Minibinder design against a UBA domain-containing protein from Pentapetalae

Target sequence: MSRQTSPGSSGDPIADKYITSGLNRDAVPLAVANFGDNPTKVREFADHYTRLRDMGFSSNAVGEALLMFDNDTEKALAYLLNNSS

Starting binder: PTEREREAATARELGRIIAGSPELTRKFREQAAQPVDLNSPRGRRQRRAMRLTARHVERELAA

Co-folded model of the target and the binder:
């Protein structure tokens, strides 16, 4: 059976730091993987992720769009609005 | 900045982006017109997020 001793659930102490500080747990690993331990970029990514998710877009679509356009919120938003049902 | 301040700043940025493009404004209004489940916390958050962003879109268009 899967035993979960994952320290901080992601296995990355940098990501766990941001999640513990209150940032979106789905967004933080993506942000850290792409921006590293950059508090400004990680928080900006997580904030945009959360707001787009709250607008009704799926977690996969929001994450993909923001990463596809390098945290360019204008292009990500245009993509989401044009490709949402 | 506080969570509330970050939320407001993001909504303002999204509103400016949407209002800067007639096509995005139209698509956003179509998305905002979709019904949400106000009996659920997720639906209420979605309505709040859409209303906050819409307020900024209309402010930008009026300027």
């Amino acid at each position: 059976m899967s035993r979960q001793t994952s320290p901080g659930s992601s296995g990355d102490p940098i990501a766990d730091k941001y999640i513990t500080s209150g940032l979106n747990r789905d967004a933080v690993p993506l942000a850290v993987a792409n921006f590293g331990d950059n508090p400004t970029k990680v928080r900006e990514f997580a904030d945009h992720y959360t707001r787009l998710r709250d607008m009704g877009f799926s977690s996969n679509a929001v994450g993909e769009a923001l990463l596809m356009f390098d945290n360019d919120t204008e292009k990500a938003l245009a993509y989401l609005l044009n490709n949402s049902s | 900045p506080t969570e509330r301040e970050r939320e407001a700043a993001t909504a303002r940025e999204l509103g400016r982006i949407i209002a800067g493009s007639p096509e995005l404004t139209r698509k956003f209004r179509e998305q905002a017109a979709q019904p949400v489940d106000l009996n659920s916390p997720r639906g209420r958050r979605q309505r709040r997020a859409m209303r906050l962003t819409a307020r900024h879109v209309e402010r930008e268009l009026a300027a």

All structures here are computed, and every effect on binding is judged from those predictions rather than measured.

Round 1. L14F+R45T changes two lightly engaged binder residues: L14 grazes target R51, L52, M55, T73 and L77, and R45 grazes target D54. The short version: likely better binding. F14 packs against all five of those residues plus H48, and T45 rests on D54, although binder Q31 loses its contacts. The ring probably fills a largely hydrophobic hollow better than leucine, but neither change is tested alone. This design becomes the parent, the best so far, on which further changes are made.

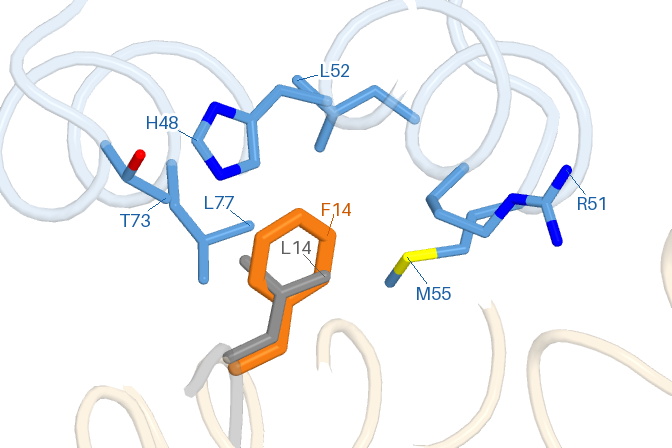
L14F beside target H48, R51, L52, M55, T73 and L77, with the old side chain gray, the new one orange and target residues blue. In every panel, a dashed line is a polar contact in that particular model; some don't hold up in repeat predictions, and the text doesn't count them.

Round 2. In E7R+L24Q, the outgoing E7 lies against target R51 and L24 against A78 and L81. Predicted affinity holds, and the parent stays. R7 finds no steady partner, while Q24 keeps the leucine's contacts, suggesting that neither original side chain is essential.

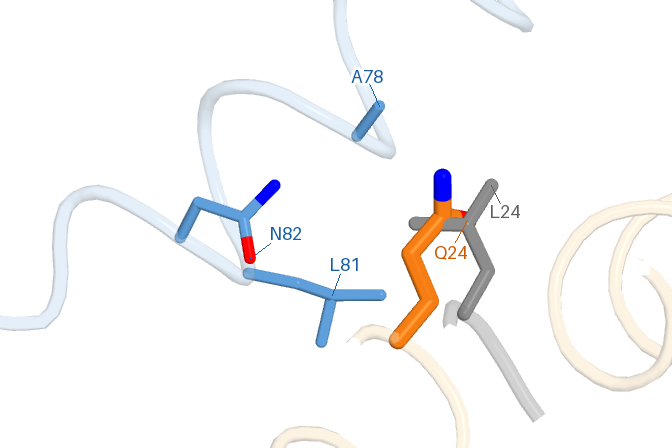
L24Q with target A78, L81 and N82.

Round 3. M50D+T53D replaces M50, which packs against target M55, and T53, which only brushes it. The variant is likely far looser than the parent. No reliable pose emerges, so its contacts are unknown. Burying two carboxylates beside a methionine would plausibly be costly.

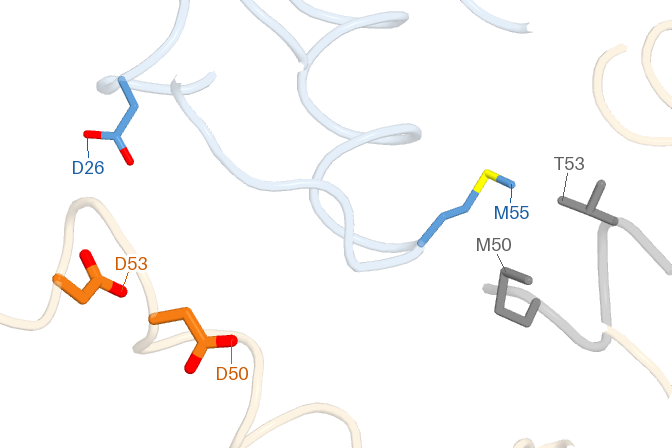
M50D+T53D laid onto the parent's pose, with target D26 and M55.

Round 4. F14W+I18W enlarges F14, in the hollow around target M55 and L77, and I18, which contacts L77 and L81. In silico, this looks like a major downgrade. The complex cannot be placed with confidence; two tryptophans may be more than the space can hold.

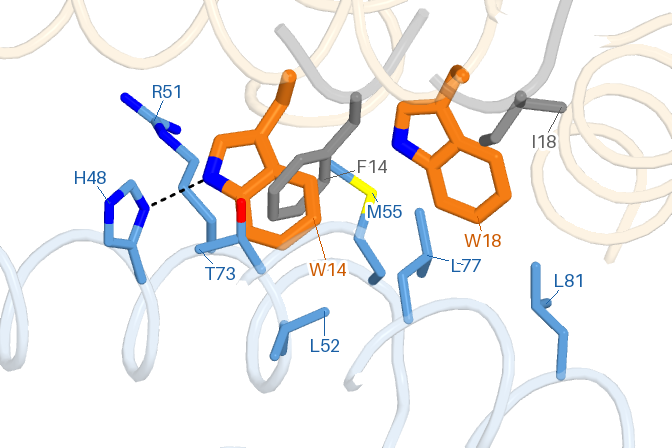
F14W+I18W with target H48, R51, L52, M55, T73, L77 and L81.

Round 5. E7Q+A49F alters E7, against target R51, and A49, against D54 and M55. What follows is a predicted enhancement of binding, and this becomes the parent. Q7 stays on R51, and F49 reaches R51 as well as D54 and M55. Binder Q31 regains its hydrogen bond to the M55 backbone and its contact with F57, while T45 leaves D54. The ring's wider coverage may help, though the two changes cannot be separated.

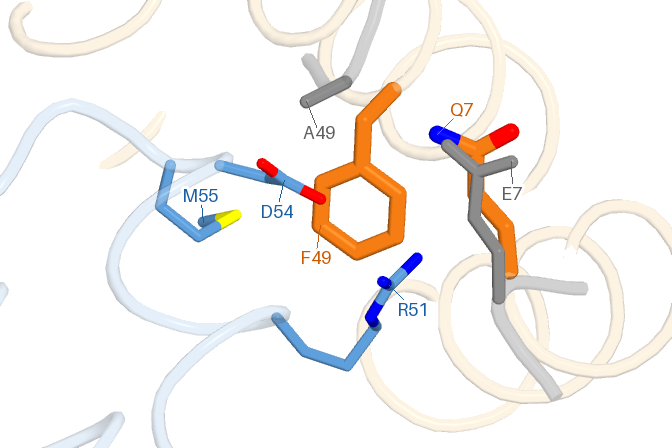
E7Q+A49F with target R51, D54 and M55.

Round 6. I17M+L24M swaps I17, on target E74 and L77, and L24, on A78 and L81. In short, binding is likely worse. Both methionines keep those partners and M24 adds L77, but binder I18 loses L81. Flexible chains may fit here less snugly than branched ones.

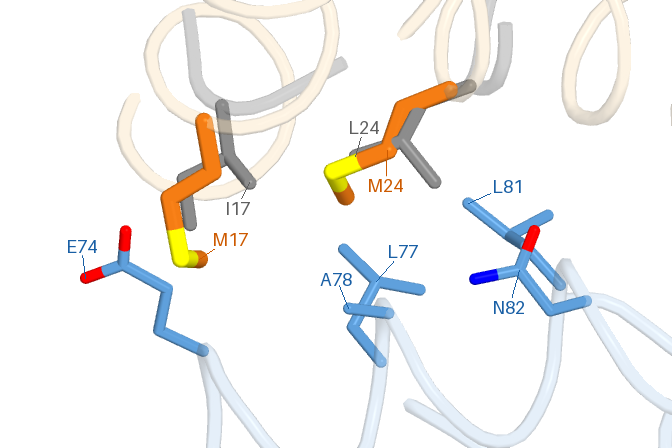
I17M+L24M with target E74, L77, A78, L81 and N82.

Round 7. E3R+Q7I replaces E3, which forms a salt bridge with target R51, and Q7, which rests on the same arginine. Computed affinity falls sharply. R3 has no steady contact, I7 just grazes D54, and the bridge from binder R6 to target D47 disappears. Reversing the charge facing R51 is a plausible cause, even though binder E13 now pairs with it.

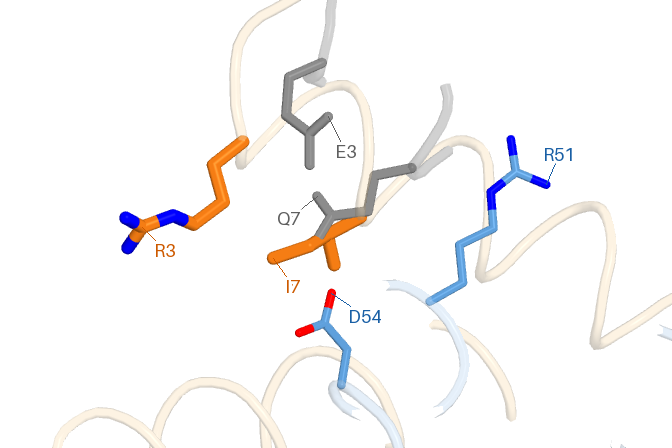
E3R+Q7I with target R51 and D54.

Round 8. T10G+E23D shortens T10, which packs against target R51, and E23, which skims N82. The variant is likely tighter than the parent and takes its place. G10 hardly reaches R51 and D23 has no steady partner, while binder E3 now sits near target D54 instead of D47. These contacts do not explain the gain.

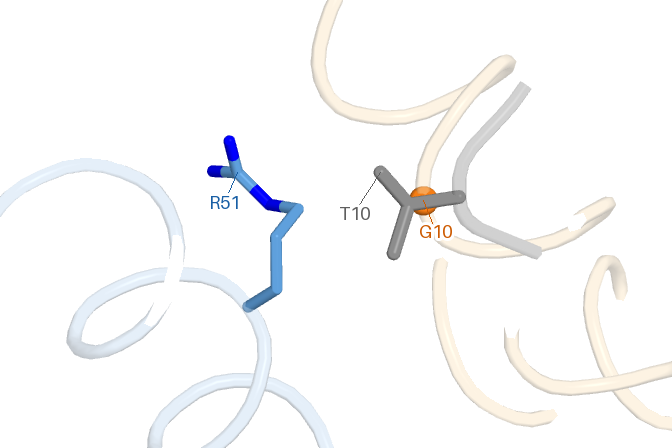
T10G with target R51.

Round 9. I17L+Q46M changes I17, on target E74 and L77, and Q46, on M55 and G56. The model shows a steep downgrade. L17 keeps the same partners, but M46 shifts to D54, and E13 replaces E3 as the binder's bridge to R51. Uncovering the end of the target helix at M55 and G56 may contribute.

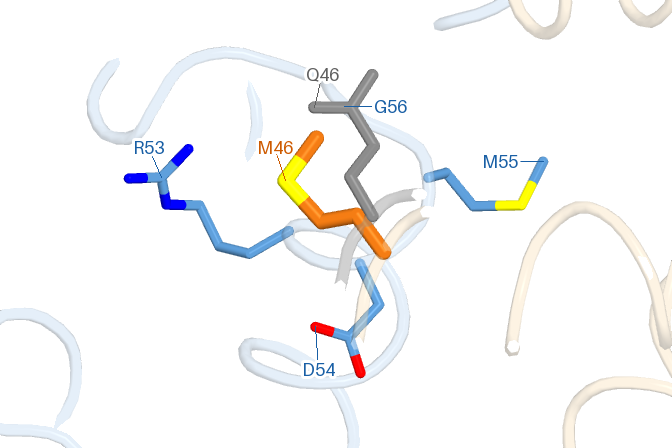
Q46M with target R53, D54, M55 and G56.

Round 10. R6E+K27L replaces R6, salt-bridged to target D47, and K27, which lies along L81. Severe impairment of binding is predicted. E6 only skims R51, and E3 again yields that arginine to E13. L27 contacts L81 and N82, but binder I18 loses L81. The missing D47 bridge may matter, though either change could be responsible.

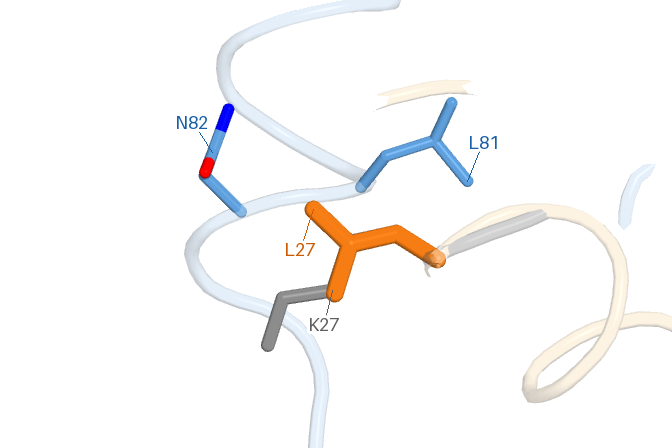
K27L with target L81 and N82.

Round 11. Q7D+M50Q alters Q7, now only lightly touching target R51 and D54, and M50, on M55. The short version: likely much worse binding. Q50 hydrogen-bonds to the M55 backbone, D7 sits near the like-charged D54, and the E3 bridge breaks. The new bond apparently cannot offset charge repulsion, lost hydrophobic packing, or both.

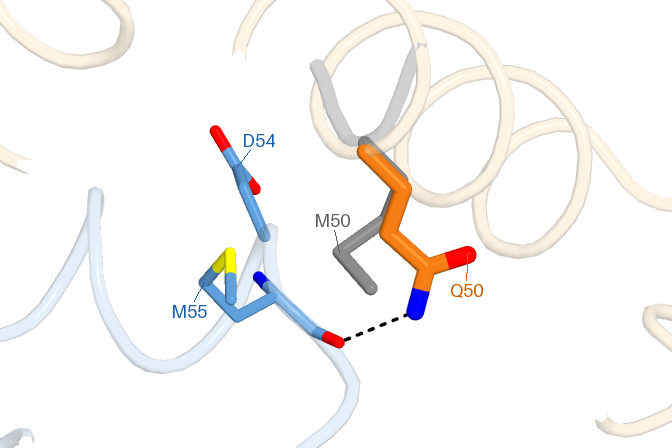
M50Q with target D54 and M55.

Round 12. F14M+F28Y changes F14, against target R51, L52, M55, T73 and L77, and F28, against M55 and L81. Expected affinity drops heavily. M14 misses L52 and L77, Y28 misses L81, and the E3 and R6 bridges both go. Methionine probably underfills the hollow, and a hydroxyl may be unwelcome among these nonpolar residues.

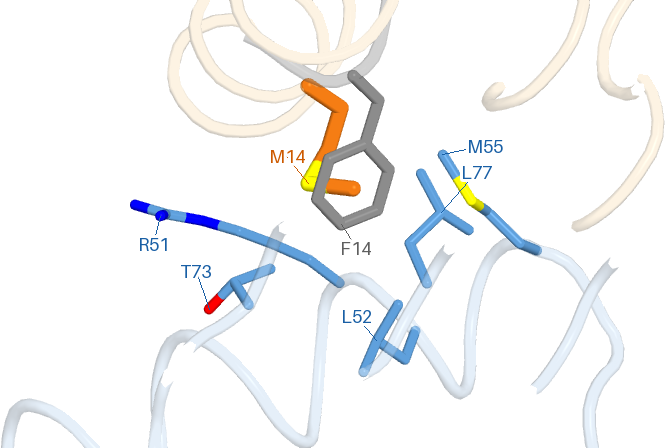
F14M with target R51, L52, M55, T73 and L77.

Round 13. I17E+L24F replaces I17, on target E74 and L77, and L24, on A78 and L81. The variant is likely far looser than the parent. Both keep their partners, but E17 brings negative charge next to E74, and binder I18 and F28 lose L81. Repulsion and crowding by the new ring are both plausible.

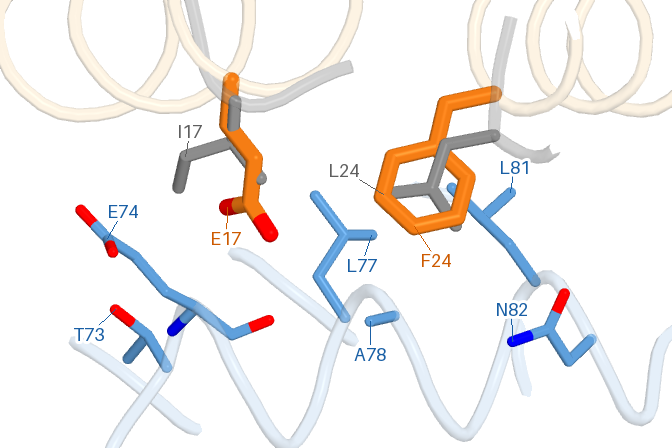
I17E+L24F with target T73, E74, L77, A78, L81 and N82.

Round 14. Q7E+K27L changes Q7, grazing target R51 and D54, and K27, along L81. In silico, it is a large downgrade. The pose shifts: E7 brushes D54 and M55, L27 moves onto A78 and N82, and binder R6 trades D47 for D54, while E13 takes over R51 from E3. The leucine may favor this different seating.

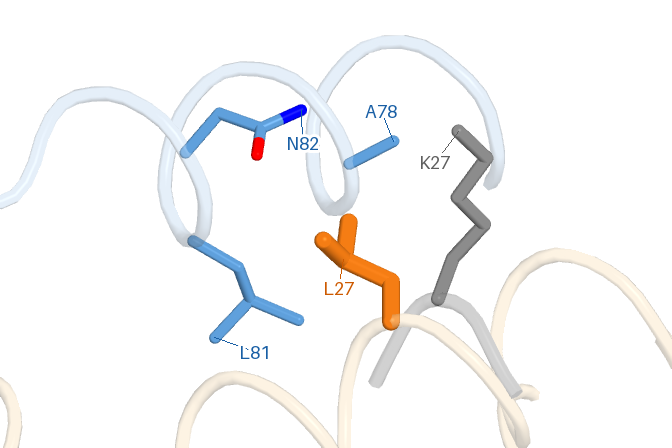
K27L with target A78, L81 and N82, the parent laid onto the new pose.

Round 15. L24Y+Q46D swaps L24, on target A78 and L81, and Q46, on M55 and G56. What follows is a large predicted loss of binding. Y24 keeps the leucine's partners, but D46 lands against D54, and the E3 and R6 bridges are lost. Two neighboring carboxylates probably repel, and binder I18 loses L81 just as it does with phenylalanine at 24.

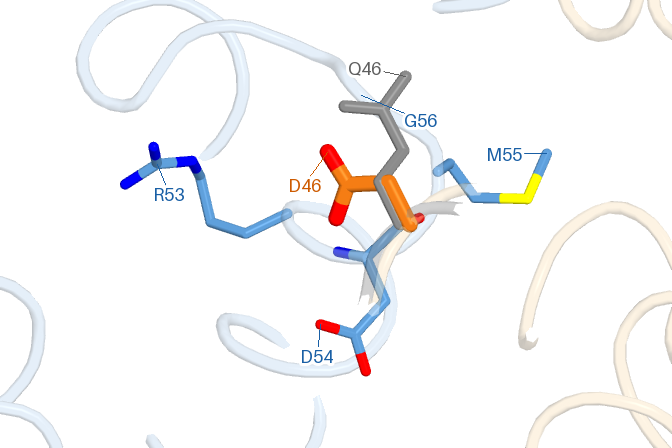
Q46D with target R53, D54, M55 and G56.

Round 16. Q7E+Q31R alters Q7, near target R51 and D54, and Q31, which bonds to the M55 backbone and contacts F57. In short, there is likely no change in binding, and the parent stays. R31 keeps F57 without the hydrogen bond, and E7 sits near D54. Since Q7E is tolerated here, K27L becomes the likelier cause in round 14, unless R31 is compensating.

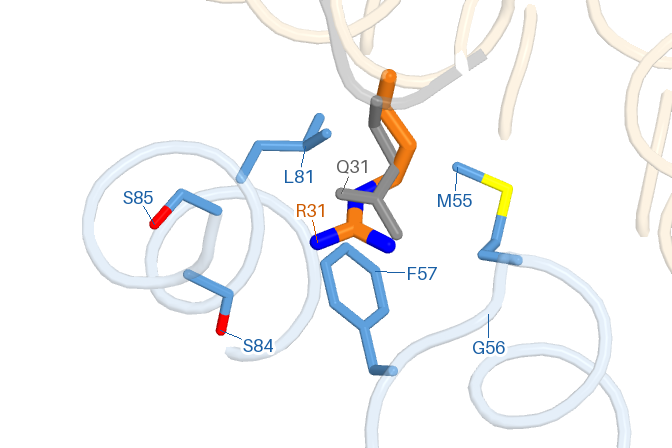
Q31R with target M55, G56, F57, L81, S84 and S85.

Round 17. Q7D+K27I replaces Q7, at the edge of target R51 and D54, and K27, along L81. Modelled affinity decreases steeply. D7 grazes D54 and I27 contacts L81 and N82, but binder F28 loses L81 and E3 loses R51. A branched hydrophobe may be a poor substitute for lysine's long chain, although Q7D also appears in round 11.

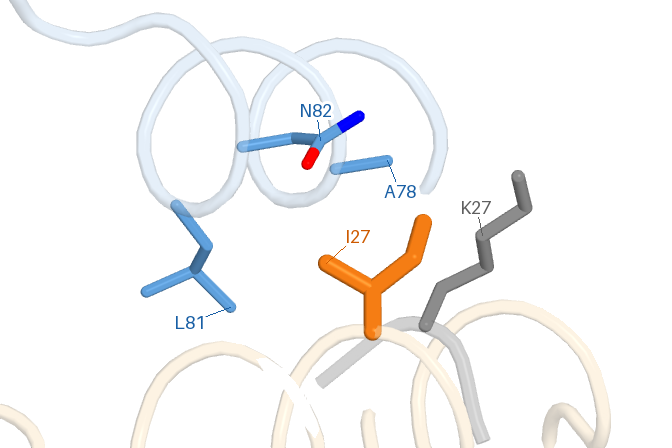
K27I with target A78, L81 and N82, the parent laid onto the new pose.

Round 18. R42L+F49Y changes R42, which lies against target R53 despite their shared charge, and F49, on R51, D54 and M55. The variant is likely much looser than the parent. L42 has no steady contact, and both Y49 and binder E3 lose R51. Removing the like-charge pair brings no evident rescue, and the hydroxyl may disturb the ring's fit.

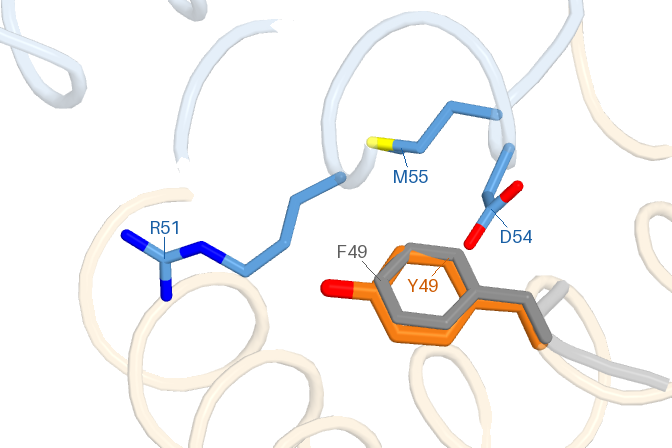
F49Y with target R51, D54 and M55.

The best design comes from round 8 and carries E7Q+T10G+L14F+E23D+R45T+A49F. It has a confidently modelled interface and is predicted to bind far better than the start.

Final binder: PTERERQAAGAREFGRIIAGSPDLTRKFREQAAQPVDLNSPRGRTQRRFMRLTARHVERELAA

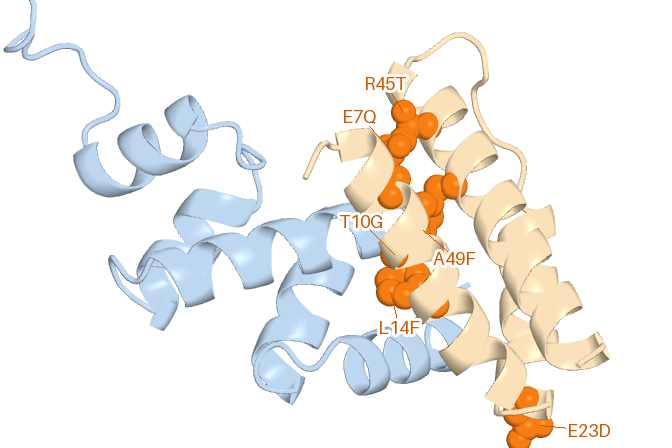
The final complex, with the target pale blue, the binder pale orange and side chains that differ from the start as orange spheres.

The predictions favor hydrophobic coverage of target M55, L77 and L81, though the paired changes leave each residue's share uncertain. Phenylalanine suits binder positions 14, 28 and 49, all of which contact M55. Isoleucines at 17 and 18 cover L77, leucine at 24 covers A78 and L81, and M50 and Q46 complete the packing around M55 and G56.

At the edges, the predictions favor an acid at binder position 3 for target R51, arginine at 6 for D47, and lysine at 27 along L81. The E3 bridge is missing from many of the poorest variants, and a substitute bridge from E13 never rescues them. There is some latitude for arginine or glutamate at 7, glutamine at 24 and arginine at 31.

The predictions argue against acids at binder positions 17, 46 and 50, which face target E74, D54 and M55, and against aspartate at 7. They also disfavor tryptophans at 14 and 18 together, aromatic rings at 24, branched hydrophobes at 27, and replacing the three interface phenylalanines with methionine or tyrosine in the pairings tried.